# Side-chain edits in a minibinder against cyanobacterial thioredoxin

The target is thioredoxin from Cyanobacteriota.

Target sequence: MVLLVNDRTFNQEVLQSPVPVLVNFEAPWCGLCRIIHPLLLQFQAQCDGEVKLVRINADDNFKLANTYRLKSLPTLILIENGAVKQRLEGFRGRDDLNSALAEIRNSYTKFAKSYTTSEAASVRK

Starting binder sequence: DEDEEEFRDMYRGFKRLMRAFRREGGLPEDEFEAILRIYYAAFRSFFRRLGLSERAFIEFFADLLNQ

Predicted structure:
């Protein structure tokens, strides 16, 4: 089950989270949002608490959608320490998403640290 | 079918959004810009997937905004 977040809980559940948060912006009418949901559940399980997954209904939280300048749904935004680290948007299906999720998962494993060189911010756009 | 259901869901969601805009003074403010772009992109993508022309989409969306 993926935690549903709204305007009232966003600060606590996302901005103040002790682990990175992958924020999935969705809407009930969004077919691709429903198609990717099983992949997001699998990603959440694979991260074993190293990355927190939440979902936000953009129809009910349009101010948050505006704050993060969304252009389409689904849009996933990785936030760490209150800052945007990565945006996943404009993908057409499960294969595109799987590749992006694998990269995020690898960023929080032992192998990723050797390539970040990482005294500087290692955030990708 | 699935296409009709998807369209109806988008249309209903958009109508709720436009009602909210009207309660807040009519025209979209900066706070509504993102969600409006999302719906524009969704309807446009739907028309393209069905093989409908850009002109048909533009006419549809203009009519939708005047409802």
């Amino acid at each position: 089950m993926v935690l549903l977040v709204n305007d009232r809980t966003f600060n606590q559940e996302v901005l103040q989270s002790p682990v990175p948060v992958l924020v999935n912006f969705e809407a009930p009418w969004c077919g691709l949002c429903r198609i990717i949901h099983p992949l997001l559940l699998q990603f959440q399980a694979q991260c074993d608490g190293e990355v927190k997954l939440v979902r936000i209904n953009a129809d009910d939280n349009f101010k948050l959608a505006n704050t993060y300048r969304l252009k389409s749904l689904p849009t996933l935004i990785l936030i760490e320490n209150g800052a945007v680290k990565q945006r996943l948007e404009g993908f057409r299906g499960r294969d595109d998403l799987n590749s992006a999720l694998a990269e995020i998962r690898n960023s929080y494993t032992k192998f990723a640290k050797s390539y970040t060189t990482s005294e500087a911010a290692s955030v990708r756009k | 079918d699935e296409d009709e259901e998807e369209f109806r869901d988008m249309y209903r969601g958009f109508k709720r959004l436009m009602r909210a805009f009207r309660r807040e003074g009519g025209l979209p403010e900066d706070e509504f810009e993102a969600i409006l772009r999302i719906y524009y992109a969704a309807f446009r993508s739907f028309f393209r997937r069905l093989g409908l022309s850009e002109r048909a989409f533009i006419e549809f969306f203009a009519d939708l905004l005047n409802q």

All structures and binding effects described here come from computation, not measurement.

## p.Arg16Ser/p.Asp30Met/p.Ala42Leu

Binder Arg16, in helix 1, forms a salt bridge with target Asp59. In helix 2, Asp30 makes a backbone hydrogen bond with target Asn66, and Ala42 rests against target Trp29. With all three replaced, predicted binding is far weaker than in the starting design. No reliable pose emerges. Lost charge pairing or crowding at Trp29 could be responsible, but the edits cannot be separated.

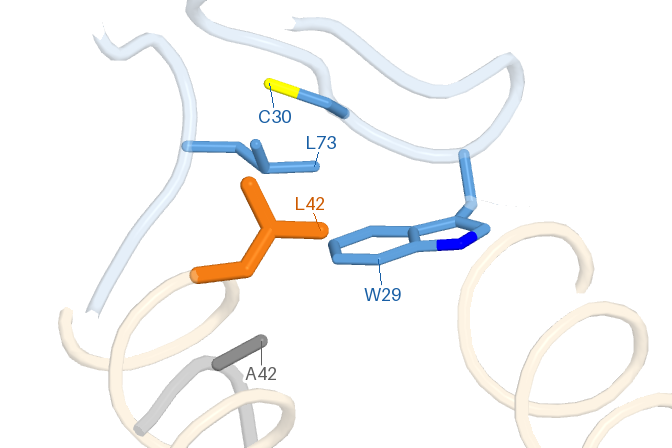
Binder p.Ala42Leu, overlaid on the earlier pose near target Trp29, Cys30 and Leu73, with the old side chain gray, the new one orange and target residues blue. Only one of the repeated predictions is pictured each time, with dashes for its possible hydrogen bonds; only those that persist from model to model count as bonds in the text.

## p.Glu6Gln

Binder Glu6, in helix 1, only grazes target Trp29. The edit is predicted to be unfavorable for binding. Gln6 lies against Trp29 and hydrogen-bonds to its backbone, but the binder shifts. Despite new packing on target Phe62 and Asn66, it loses the Arg16 salt bridge and backbone hydrogen bonds with Asn66, which may outweigh the gains.

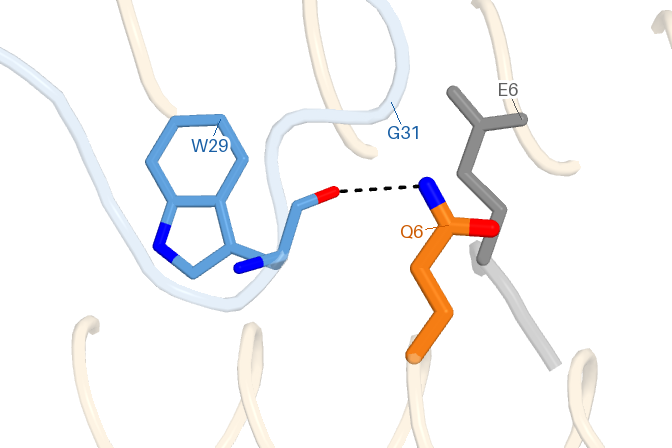
Binder p.Glu6Gln beside target Trp29 and Gly31.

## p.Glu31His

Binder Glu31, in helix 2, forms a salt bridge with target Lys63. The model estimates that histidine here greatly diminishes binding. The complex has no dependable pose, plausibly because a mostly neutral ring cannot replace a flexible, negatively charged side chain beside lysine.

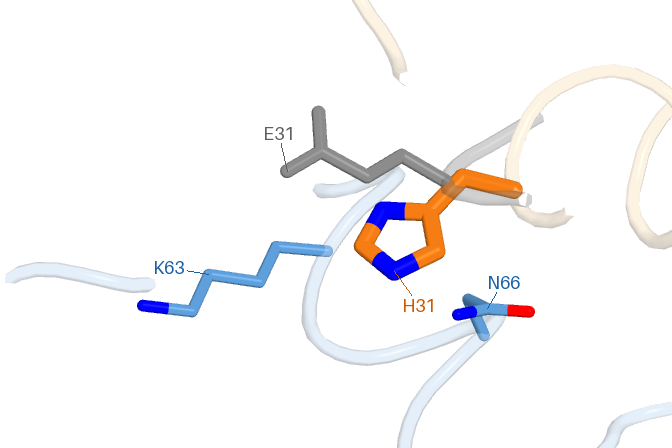
Binder p.Glu31His near target Lys63 and Asn66.

## p.Ala41Asn

Binder Ala41, in helix 2, scarcely reaches target Lys71. Predicted affinity improves after this edit, which is carried forward. Asn41 hydrogen-bonds to the Lys71 backbone, suggesting that its amide secures a target loop in a way a methyl group cannot. Elsewhere, binder Asp30 trades its backbone hydrogen bond with Asn66 for another hydrogen bond and packing, Ala34 loses its own bond to Asn66, and Glu31 settles against Phe62.

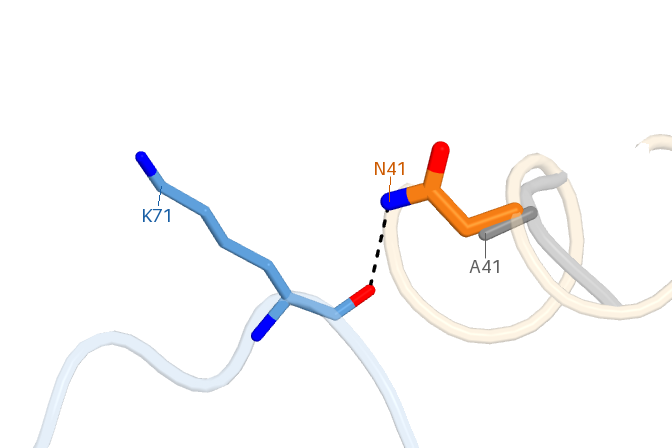
Binder p.Ala41Asn beside target Lys71.

## p.Tyr39Glu

Binder Tyr39, in helix 2, both touches and hydrogen-bonds to target Trp29 and Asp59. With glutamate in its place, the binder is predicted to fall far short of the best design so far. No convincing pose is found. The edit removes a broad nonpolar surface and probably brings a repelling charge close to Asp59.

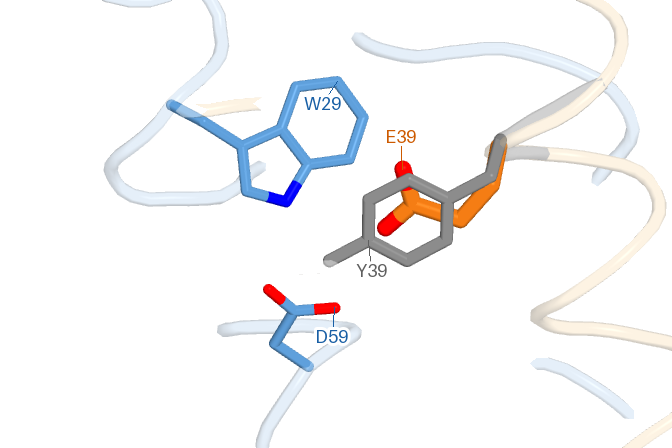
Binder p.Tyr39Glu, overlaid on the earlier pose near target Trp29 and Asp59.

## p.Glu31Ile/p.Arg37Lys/p.Ser45Ala

These edits lie in helix 2. Binder Glu31 now rests against target Phe62 and Lys63, Arg37 touches Lys71 and hydrogen-bonds to the Leu70 backbone, and Ser45 has no lasting target contact. The variant's modelled binding is far weaker than that of the best design so far. Its pose is uncertain. Losing Glu31 is a plausible cause, given the histidine result, though the other edits may contribute.

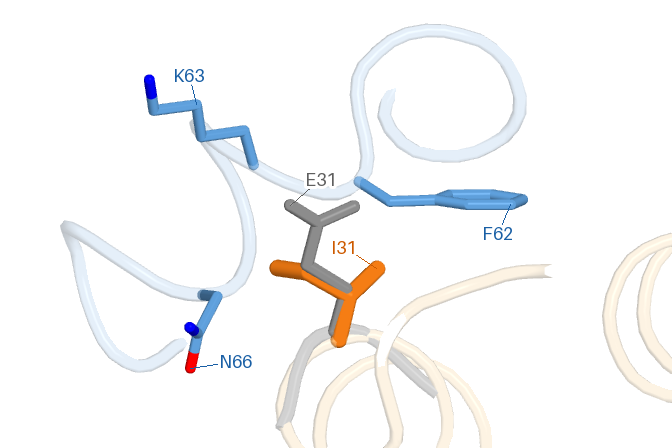
Binder p.Glu31Ile, overlaid on the earlier pose near target Phe62, Lys63 and Asn66.

## p.Arg16Asn/p.Ala34Lys/p.Tyr39Asn

Binder Arg16 pairs with target Asp59, Ala34 sits against Asn66, and Tyr39 bridges Trp29 and Asp59. The combined effect is predicted to be highly unfavorable. The binder cannot be placed with confidence. Both partners of Asp59 are shortened while a long lysine enters a close contact, and any of these changes could matter.

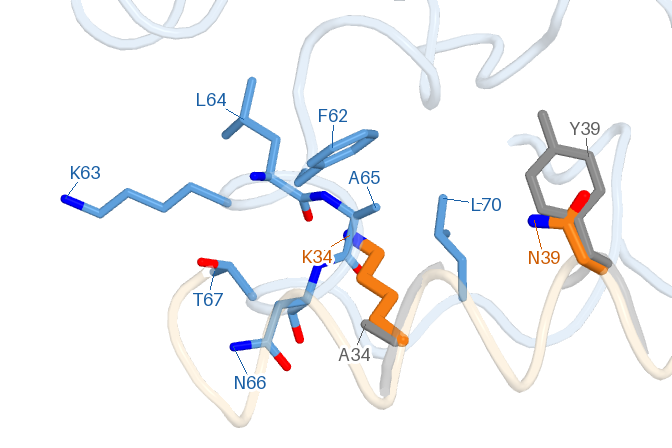
Binder p.Tyr39Asn and p.Ala34Lys, overlaid on the earlier pose near target Phe62 through Thr67 and Leu70.

## p.Glu31Ala

This edit trims binder Glu31, which lies against target Phe62 and Lys63, to a methyl group. The model estimates a large loss of binding. Ala31 touches Asn66 instead and the pose moves: binder Arg16 switches from target Asp59 to Asp60, and Asp30 releases Asn66. Glutamate's reach and charge may help hold helix 2 in position.

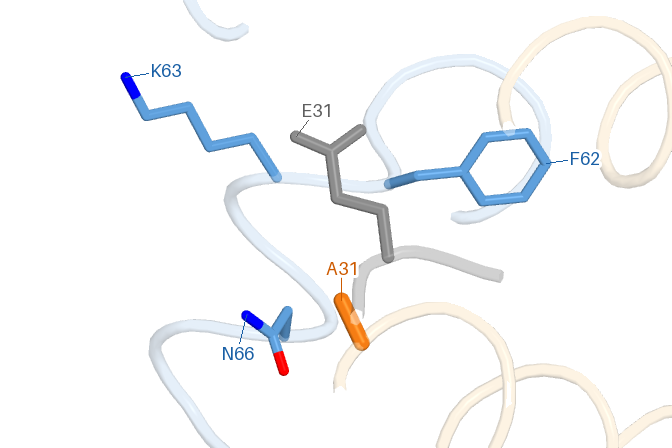
Binder p.Glu31Ala near target Phe62, Lys63 and Asn66.

## p.Glu6Asp

Binder Glu6, in marginal contact with target Trp29, is shortened but keeps its charge. Predicted affinity is reduced. Asp6 gains a salt bridge with target Arg34, so the contacts do not explain the decline. Aspartate's lower helix propensity is one possibility.

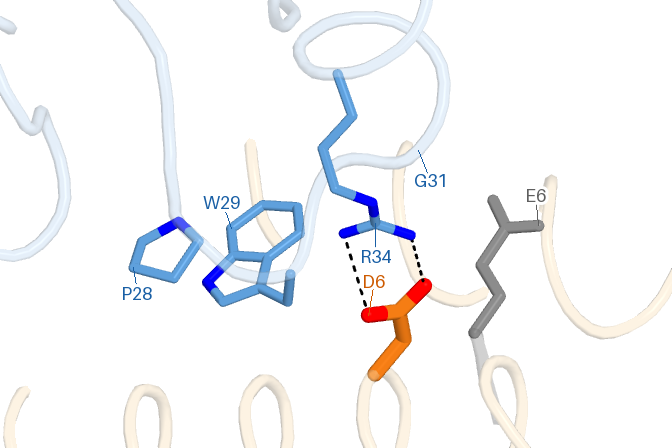
Binder p.Glu6Asp near target Pro28, Trp29, Gly31 and Arg34.

## p.Tyr39Phe

This edit keeps the ring of binder Tyr39 but removes the hydroxyl that hydrogen-bonds to target Trp29 and Asp59. In the prediction, the variant greatly underperforms the best design so far. No trustworthy pose remains, suggesting that in this design the ring needs its polar tip to anchor it.

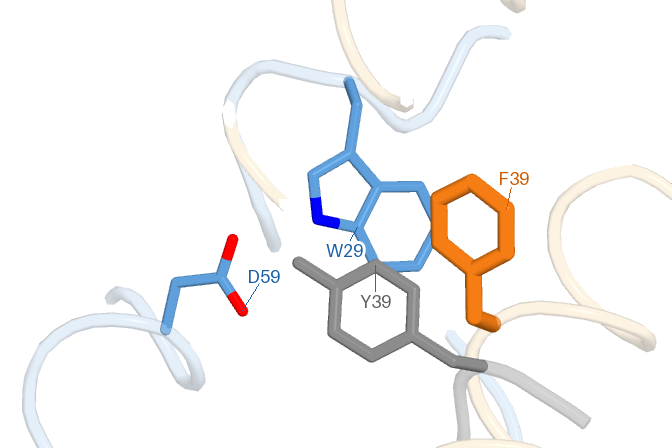
Binder p.Tyr39Phe, overlaid on the earlier pose near target Trp29 and Asp59.

## p.Ala20Met

Binder Ala20, in helix 1, makes only faint contact with target Phe62. The methionine variant is predicted to bind more strongly than the best design so far, and the edit is kept. Met20 lies against Phe62, where its long, flexible side chain probably covers aromatic surface that alanine leaves exposed.

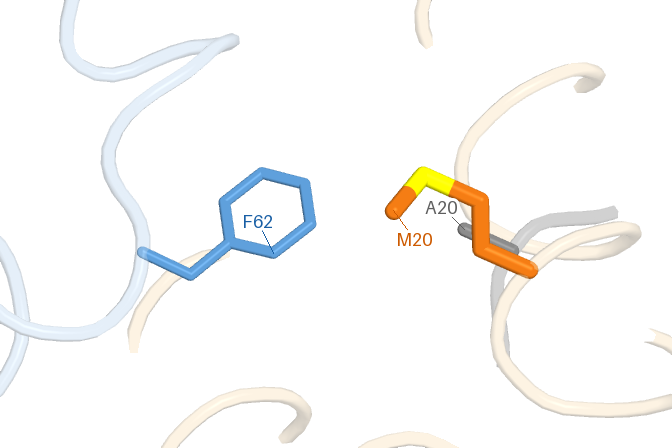
Binder p.Ala20Met beside target Phe62.

## p.Asp9Met/p.Met10Leu/p.Ile35Asn

Binder Asp9 and Met10, in helix 1, touch target Trp29, while Ile35, in helix 2, touches Phe62. The computed effect on binding is strongly unfavorable. Met9 reaches Pro28 and Trp29, Leu10 stays on Trp29, and Asn35 adds a hydrogen bond to the Phe62 backbone. However, binder Tyr39 loses its hydrogen bond to Trp29 and its packing against Asp59. That disturbance may contribute, though it cannot be assigned to one edit.

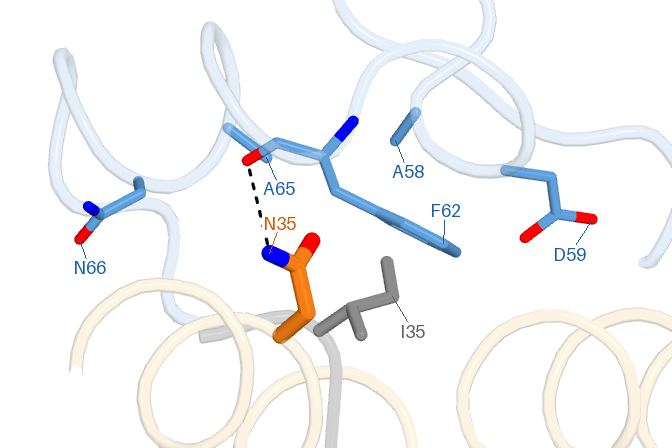
Binder p.Ile35Asn near target Ala58, Asp59, Phe62, Ala65 and Asn66.

## p.Gly13Ser

Binder Gly13, in helix 1, lies at the edge of contact with target Asp59. The model estimates essentially no change in binding, and glycine stays. Ser13 touches Trp29 and hydrogen-bonds to Asp59, but the cost of stripping water from these polar groups may cancel the benefit.

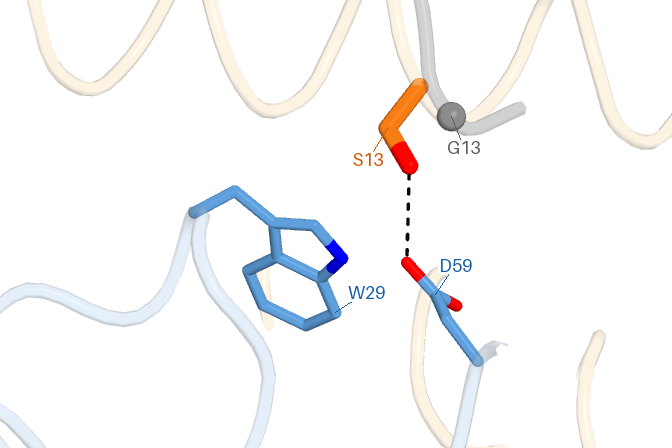
Binder p.Gly13Ser near target Trp29 and Asp59.

## p.Glu5Arg/p.Asp9Met/p.Ala34Thr

Binder Glu5, in helix 1, has no persistent target contact, Asp9 touches target Trp29, and Ala34 touches Asn66. Predicted affinity improves, and all three edits are carried forward. Arg5 remains uninvolved, Met9 covers Pro28 and Trp29, and Thr34 rests against Ala65 and Asn66 while hydrogen-bonding to the latter. Methionine plausibly suits those rings better than aspartate, and threonine offers both a methyl and a hydroxyl, but no edit can be credited alone.

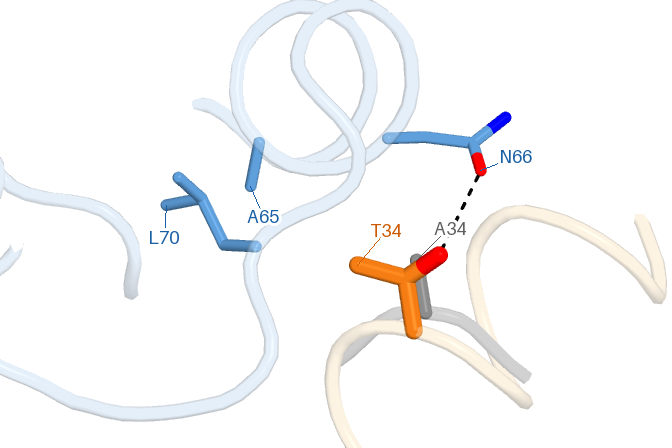
Binder p.Ala34Thr near target Ala65, Asn66 and Leu70.

## p.Ile35Asn/p.Arg37Leu/p.Tyr39Leu

Binder Ile35 contacts target Phe62, Arg37 contacts Lys71, and Tyr39 engages Trp29 and Asp59. With these edits, the binder is predicted to underperform the best design so far. Asn35 hydrogen-bonds to the Phe62 backbone and Leu37 still touches Lys71, but Leu39 keeps only packing against Trp29, a likely cost. A pose survives without the tyrosine hydroxyl, perhaps because the accumulated edits provide support.

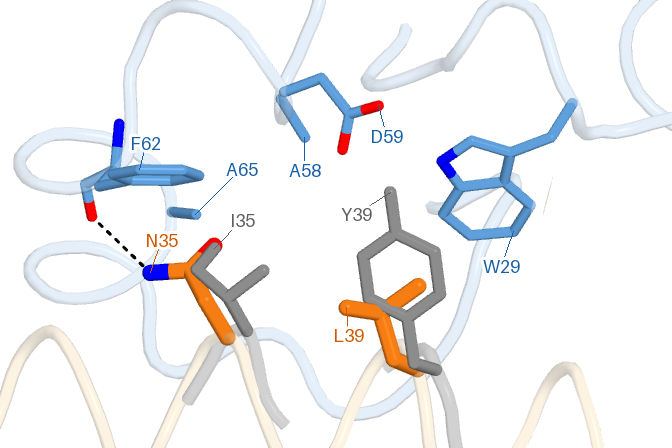
Binder p.Ile35Asn and p.Tyr39Leu near target Trp29, Ala58, Asp59, Phe62 and Ala65.

## p.Ile35Asn

Here binder Ile35, which sits against target Phe62, is replaced alone. Modelled binding is weaker than in the best design so far. Asn35 again touches Phe62 and hydrogen-bonds to its backbone, but packing is lost between binder Glu31 and Phe62, Thr34 and Ala65, and Tyr39 and Asp59. Isoleucine's nonpolar bulk seems to seat its neighbors better, consistent with the decline in every design carrying Asn35.

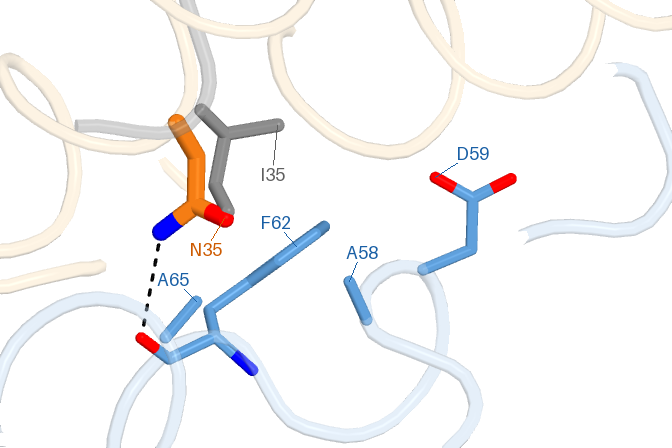
Binder p.Ile35Asn near target Ala58, Asp59, Phe62 and Ala65.

## p.Phe14Leu

Binder Phe14, in helix 1, makes no sustained contact with the target. The predicted effect is about neutral, and the edit is not kept. Leu14 also stays clear of the target, and presumably preserves enough hydrophobic character to serve in the helix.

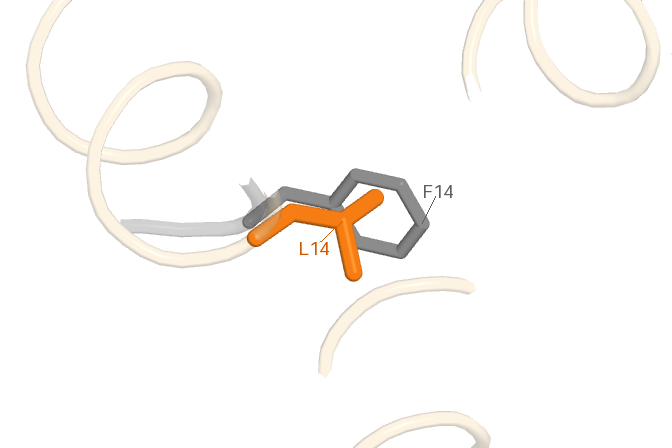
Binder p.Phe14Leu, with no target residue close enough to be drawn.

## p.Glu6Gln

Binder Glu6 now brushes target Trp29 and Gly31. The model estimates that glutamine leaves binding roughly unchanged, and glutamate is retained. Gln6 makes the same faint contacts. Since this edit shifted the starting design and weakened its predicted binding, its effect appears to depend on the surrounding sequence.

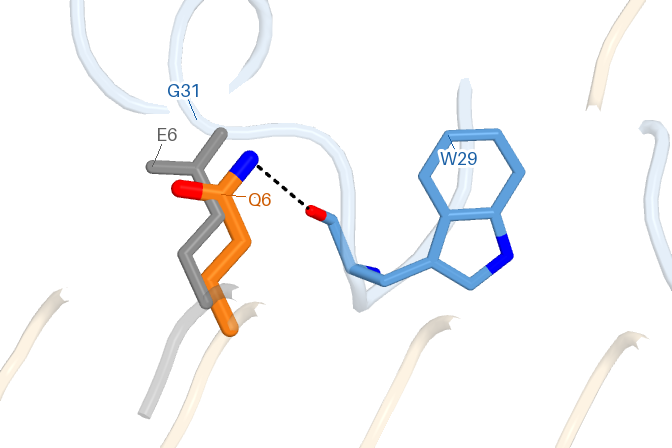
Binder p.Glu6Gln near target Trp29 and Gly31.

## p.Arg22Lys

Binder Arg22, in helix 1, has no stable contact with the target. Predicted affinity is about the same after the edit, and arginine stays. Lys22 is equally uninvolved and carries the same charge, which probably explains the indifference.

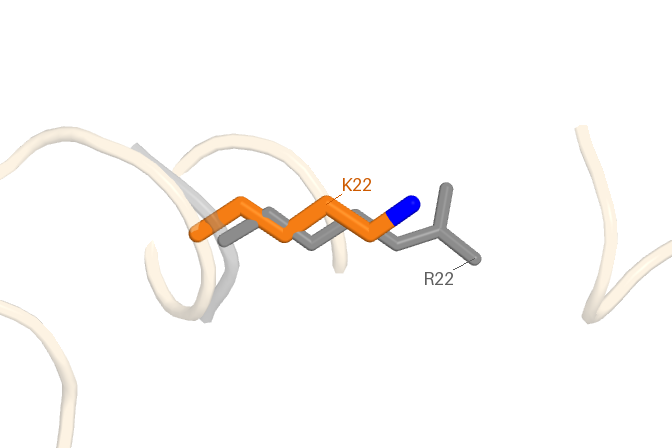
Binder p.Arg22Lys, with no target residue close enough to be drawn.

## The overall best design

The best design carries p.Glu5Arg/p.Asp9Met/p.Ala20Met/p.Ala34Thr/p.Ala41Asn. It is predicted to bind far better than the starting design, with a confidently modelled interface.

Final binder sequence: DEDEREFRMMYRGFKRLMRMFRREGGLPEDEFETILRIYYNAFRSFFRRLGLSERAFIEFFADLLNQ

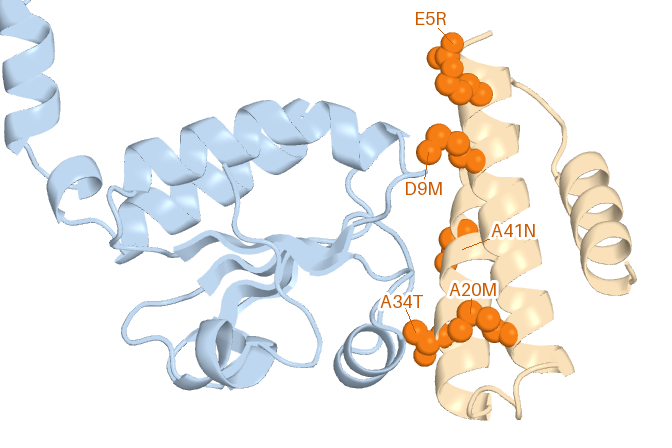
The final complex, with the target pale blue, the binder pale orange and side chains that differ from the start as orange spheres.

## What this target wants from a binder

The predictions favor nonpolar cover for two aromatic residues of the target. Trp29 is met by binder Met9, Met10, Ile38, Tyr39 and Ala42, with Ile38 also reaching target Leu70, Lys71 and Leu73. Phe62 is met by binder Leu17, Met20, Leu27 and Ile35. Single edits support a long hydrophobic side chain at position 20 and a branched one at position 35.

Around this core, the predictions favor well-placed polar groups: tyrosine at binder position 39 to hydrogen-bond with target Trp29 and Asp59, glutamate at 31 beside Phe62 and Lys63, and asparagine at 41 for the Lys71 backbone. Binder Arg16 engages the Asp59 backbone and pairs with Asp60, while Asp30 and Thr34 hydrogen-bond to Asn66, although these positions were changed only in combinations.

The modelled results argue against replacing binder Glu31 or Tyr39, even with a close relative such as phenylalanine for tyrosine, and against asparagine at 35 or aspartate at 6. Conservative edits away from the target change little. An added hydrogen bond or salt bridge does not by itself improve predicted binding, particularly when it disturbs the contacts already in place.